Interviewer: The target is an FAD-binding FR-type domain-containing protein from Actinomycetes: MGNTRGAGRQQLPTRVRAVTVLTPHLREIELAGPGLPRLRPRPGAHLVLHVPDGDGVARRVYSIWRLRDAVLTIRVVLHCTGGPGCTWATTVQPGDRIVVEPPRSKITLDGSAAFHLFIGDETGAVPLPAMRAAVPPAVPTLGLFSADEEIPGLAPLLQVRSLLPALQGLELPAGRGTAYVAGSADLCRRVQRHLIEQRGWHRGSVLVQPQWAPGHPGFGAGP

The starting design is a 63-residue minibinder: MSLVDFLNKLGIELSDNMKLFLDAFDEDIQEIMSPEEVEQLVKEHGEEGAKKIISDKIKDFMS

What is the site like?

Designer: The target's strands present His46, Val48, Val61, Gln209 and Pro210. Its loops add Arg9, Arg104, Lys106 and Trp212, and a helix supplies Ala185 and Arg189. All structures and outcomes here are computed, and none is measured.

Interviewer: What does Phe61Asn do in the binder's fourth helix?

Designer: It is predicted to impair binding. Neither version can be placed reliably on the target, so contacts offer no explanation. The start remains the running best.

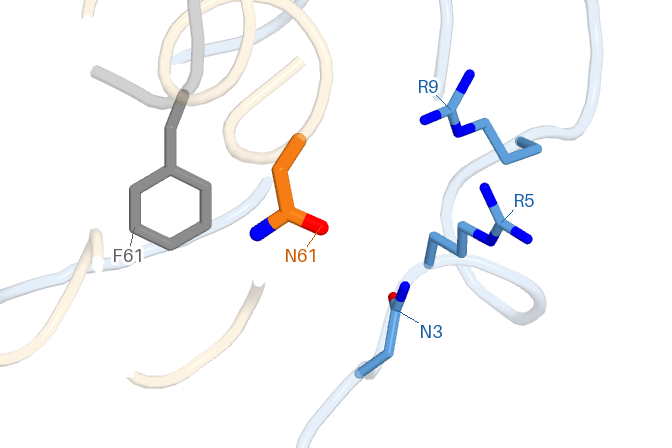
Phe61Asn, with the old side chain gray, the new one orange, and target Asn3, Arg5 and Arg9 blue. Dashes in these pictures mark polar contacts in a single prediction; a bond that most other predictions lack is treated as absent in the text.

Interviewer: And Phe25Tyr + Glu31Asp + Met62Val?

Designer: This design is predicted to improve binding greatly and becomes the running best. A well-defined complex emerges. On the binder's second helix, Tyr25 lies against target His46 and Val61 and hydrogen-bonds to Gln209 and the Pro210 backbone. Binder Asp31 forms salt bridges with target Arg9 and Arg104, while binder Val62 has no stable partner. Tyrosine's hydroxyl may anchor the helix, but no change is isolated.

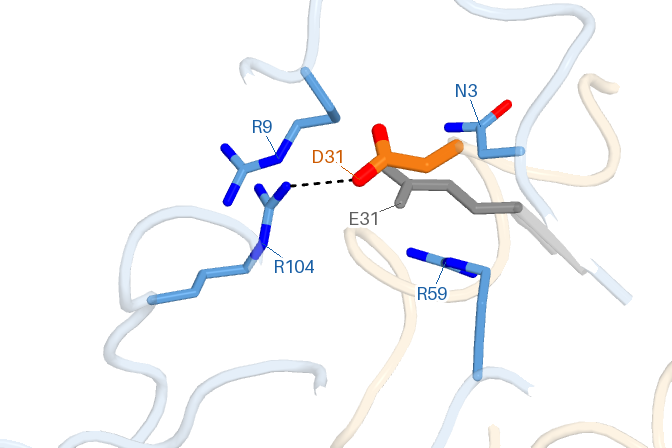
Glu31Asp with target Arg9, Arg59 and Arg104.

Interviewer: What about Asn17Trp + Glu27Gln + Lys59Phe?

Designer: Together they are predicted to be deleterious. Binder position 17 loses its hydrogen bond to target Arg189, and uncharged Gln27 cannot keep the salt bridge to target Arg104. Binder Phe59 gains contact with target Gly215, apparently too little compensation.

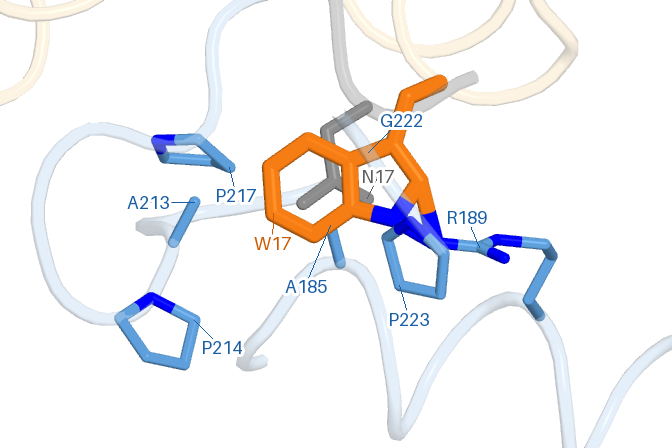
Asn17Trp with target Ala185, Arg189, Ala213 and Gly222.

Interviewer: How does Tyr25Arg fare?

Designer: It is predicted to impair binding. Arginine still hydrogen-bonds to the target's Pro210 backbone, but leaves His46 and Val61, and the binder shifts. That patch probably suits a flat ring better than a flexible, charged chain.

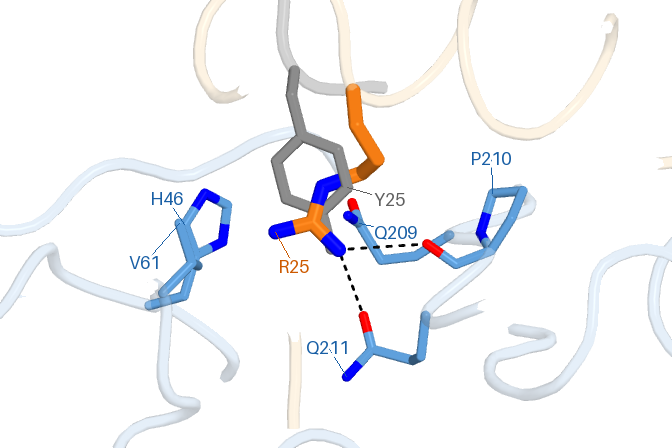
Tyr25Arg with target His46, Val61, Gln209 and Pro210.

Interviewer: What happens with Tyr25Phe + Asp31Glu + Val62Tyr?

Designer: The set is predicted to be strongly deleterious, and the binder no longer has a reliable placement. Its positions 25 and 31 revert to their starting residues, suggesting that the hydroxyl, the shorter acid or both matter, though the bulkier residue at 62 may contribute.

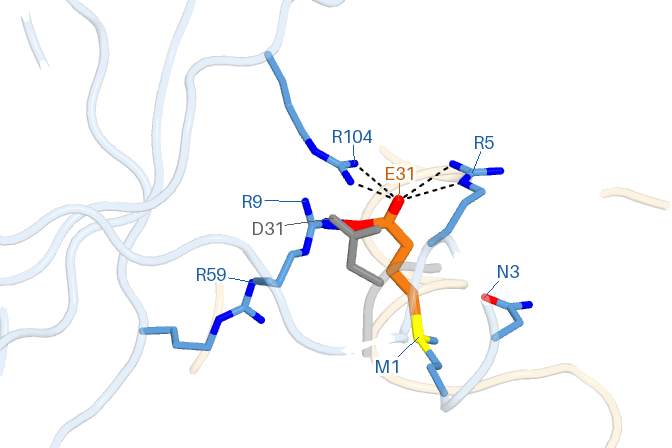
Asp31Glu with target Arg9, Arg59 and Arg104.

Interviewer: And Glu37Asp, in the binder's third helix?

Designer: This change is predicted to be beneficial and is kept. The shorter acid gives up a salt bridge to target Arg5 and finds no lasting replacement. Elsewhere, binder Asp23 pairs with target Lys106, and binder Phe21 reaches target Phe219. The benefit may therefore be indirect, since the local contacts don't explain it.

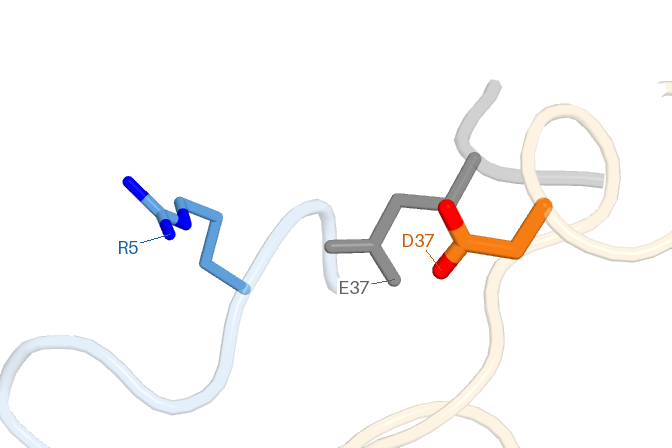
Glu37Asp with target Arg5.

Interviewer: What does Ala24Phe do?

Designer: It is predicted to improve binding, giving a new running best. Alanine touches only target Pro210, whereas the ring also reaches His46, Lys106, Ile107 and Gln209. Filling that space seems to outweigh losing binder Asp23's salt bridge and binder Tyr25's hydrogen bond to target Gln209.

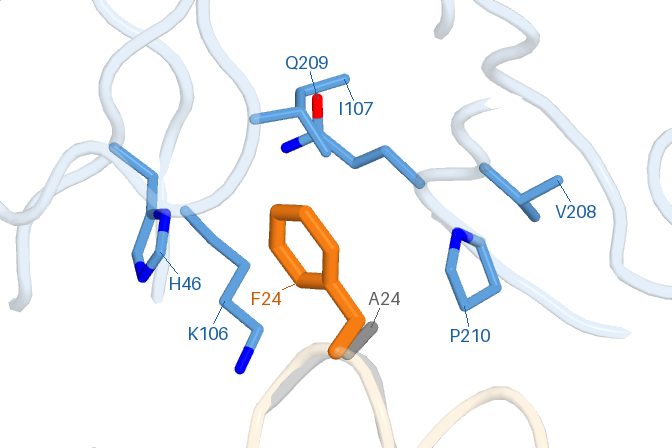
Ala24Phe with target His46, Lys106, Ile107, Gln209 and Pro210.

Interviewer: How about Asn17Lys + Phe24Glu + Phe61Glu?

Designer: They are predicted to impair binding severely, leaving no dependable complex. Acids replace the ring at 24 and the ring at 61, which covers target Val48 and Val61. Lysine replaces a hydrogen-bond partner of the target's positive Arg189. Both the cost of burying charge and repulsion are plausible causes.

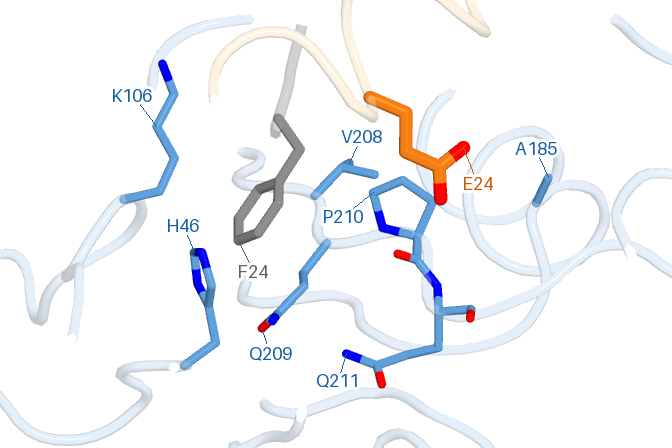
Phe24Glu, laid onto the earlier design's pose, with target His46, Lys106 and Pro210.

Interviewer: And Asp28Lys?

Designer: Reversing that charge is predicted to be deleterious. Aspartate hydrogen-bonds to target His46 and forms a salt bridge with Arg104. Lysine loses both, touches target Val48 and brings a positive charge near Arg104, which may be why the binder moves.

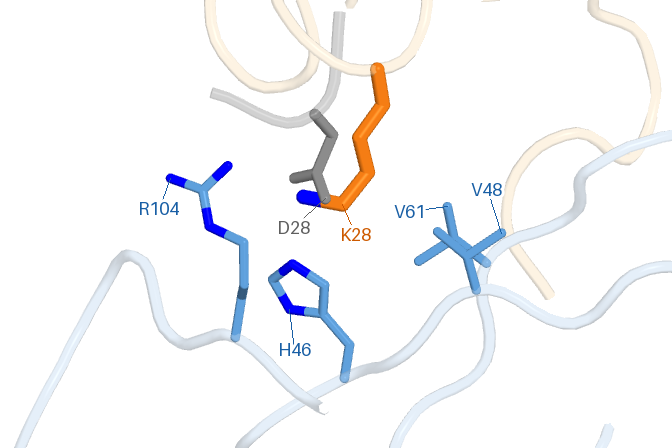
Asp28Lys with target His46, Val48 and Arg104.

Interviewer: What comes of Leu20Val + Asp28Tyr + Val62Leu?

Designer: This design is predicted to impair binding greatly. Binder Tyr28 keeps the hydrogen bond to target His46 and adds packing, but forfeits the Arg104 salt bridge. The smaller Val20 no longer reaches target Ala185 or Arg189, Leu62 only grazes the target, and the binder shifts. The blame cannot be divided among them.

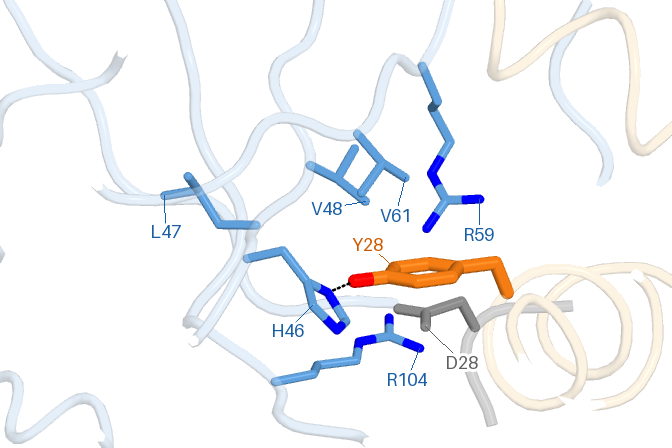
Asp28Tyr with target His46, Val48, Val61 and Arg104.

Interviewer: What about Phe21Leu + Lys59Arg?

Designer: The pair is predicted to be beneficial, and both carry forward. Binder Leu21 retains target Pro210 and Trp212 while releasing Gln211 and Phe219. Binder Arg59 trades contact with target Phe219 for Gly215 and a hydrogen bond to the Pro214 backbone. Binder Asp16 also gains a salt bridge to target Arg189. The new polar links may help, but either change could be responsible.

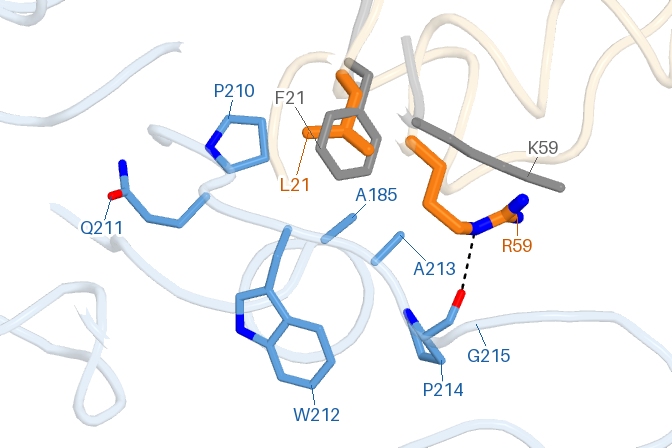
Phe21Leu + Lys59Arg with target Pro210, Trp212, Pro214 and Gly215.

Interviewer: How does Asp31Phe + Arg59Val + Asp60Glu compare?

Designer: It is predicted to impair binding. Binder Phe31 rests on target Gly6, Gly8 and Arg9 but loses the salt bridge, which in the running best is with target Arg59. Binder Val59 lets go of the target's Pro214 loop, while position 60 keeps its backbone hydrogen bond. The lost polar links are the likely cost.

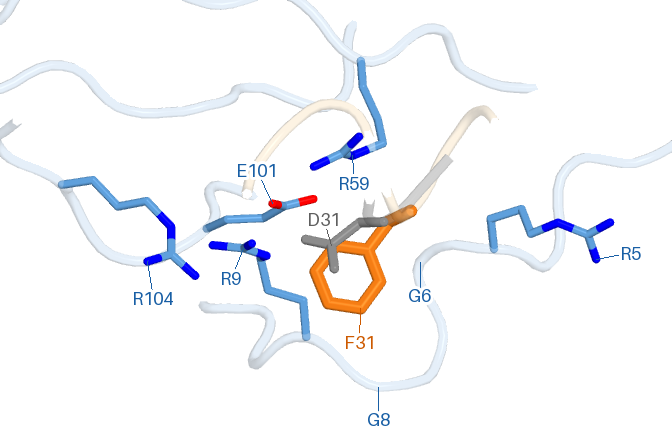
Asp31Phe with target Gly6, Gly8, Arg9 and Arg59.

Interviewer: And Phe24Leu + Tyr25Met + Phe61Asp?

Designer: That combination is predicted to be highly deleterious, with no trustworthy placement. It removes the rings covering target His46, Val48, Val61 and Pro210, which suggests that they matter as a group.

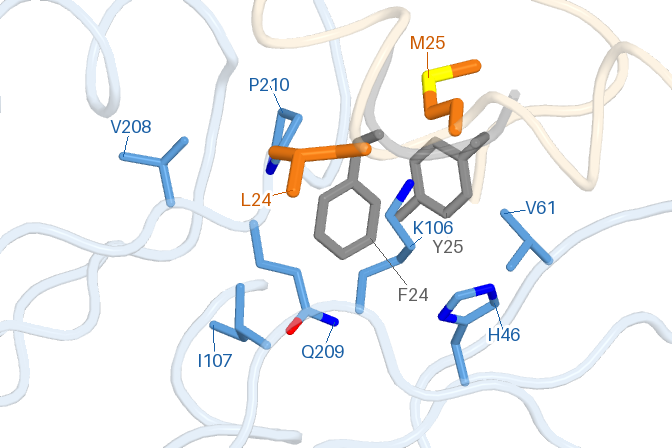
Phe24Leu + Tyr25Met, laid onto the earlier design's pose, with target His46, Val61 and Pro210.

Interviewer: What does Asp16Glu + Leu21Phe + Val62Tyr do?

Designer: These changes are predicted to impair binding. Binder Glu16 touches target Arg189 without the salt bridge, and binder Tyr62 loses valine's contacts with target Val61 and Trp212. Binder Phe21 touches more of the target, but the complex rearranges, and the extra packing apparently falls short.

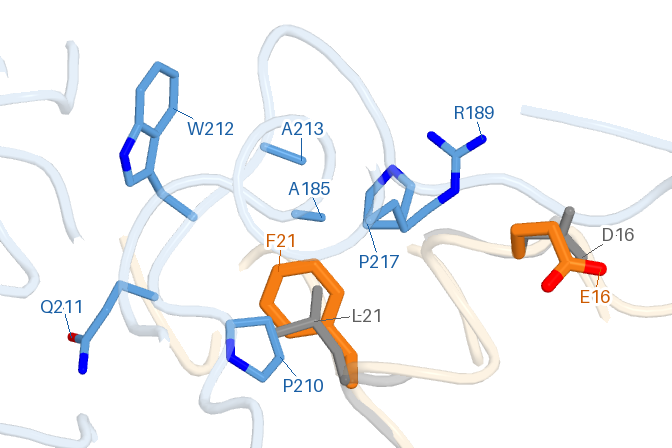
Leu21Phe + Asp16Glu with target Ala185, Arg189, Pro210 and Trp212.

Interviewer: And Phe61Ala?

Designer: Trimming the ring is predicted to be deleterious. The backbone hydrogen bond with target Val61 survives, but packing against target Val48, Arg59 and Val61 disappears, so the side chain itself seems to contribute.

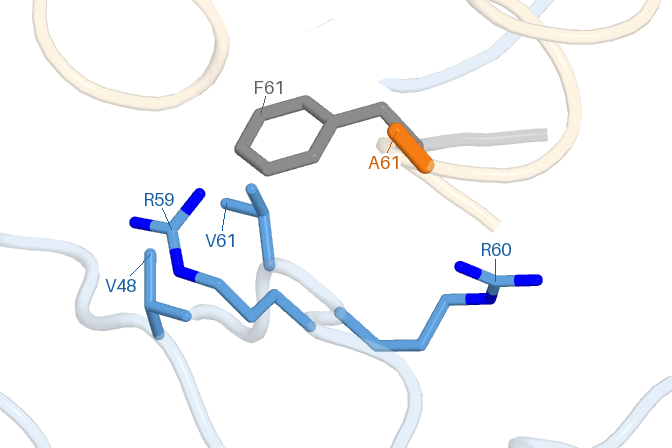
Phe61Ala with target Val48, Arg59 and Val61.

Interviewer: Which design comes out best overall?

Designer: The one carrying Phe21Leu + Ala24Phe + Phe25Tyr + Glu31Asp + Glu37Asp + Lys59Arg + Met62Val. Its interface is confidently modelled, and it is predicted to bind far better than the start: MSLVDFLNKLGIELSDNMKLLLDFYDEDIQDIMSPEDVEQLVKEHGEEGAKKIISDKIRDFVS

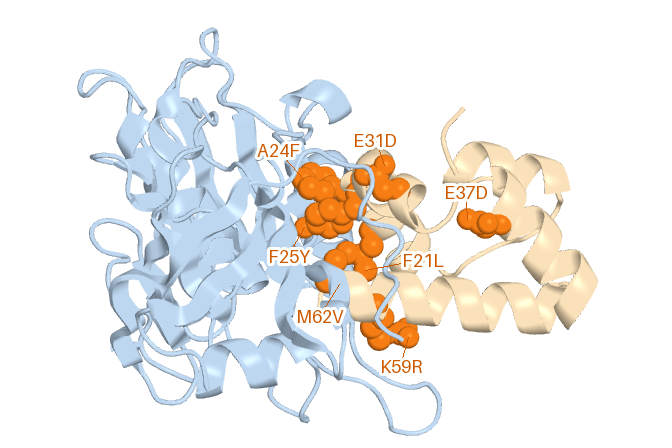
The final complex, with the target pale blue, the binder pale orange and side chains that differ from the start as orange spheres.

Interviewer: So what does this target want from a binder?

Designer: The predictions favor an aromatic core on the second and fourth helices: Phe24 against target Lys106, Gln209 and Pro210, Tyr25 against target His46 and Val61 with a hydrogen bond to the Pro210 backbone, and Phe61 over target Val48 and Val61. They also favor Asp28 facing target His46 and Arg104. Single changes support each of these, as they do Asp37, which has no stable target partner.

Evidence for the rim comes from combined changes and is less certain. There the predictions favor binder Asp16, Asn17, Glu27 and Asp31 beside the target's arginines, aliphatic Leu20, Leu21 and Val62 around the core, and binder Arg59 reaching the target's Pro214 backbone. They disfavor charged or small residues in place of the core rings, a positive charge at 28, and designs that trade polar links for bulk.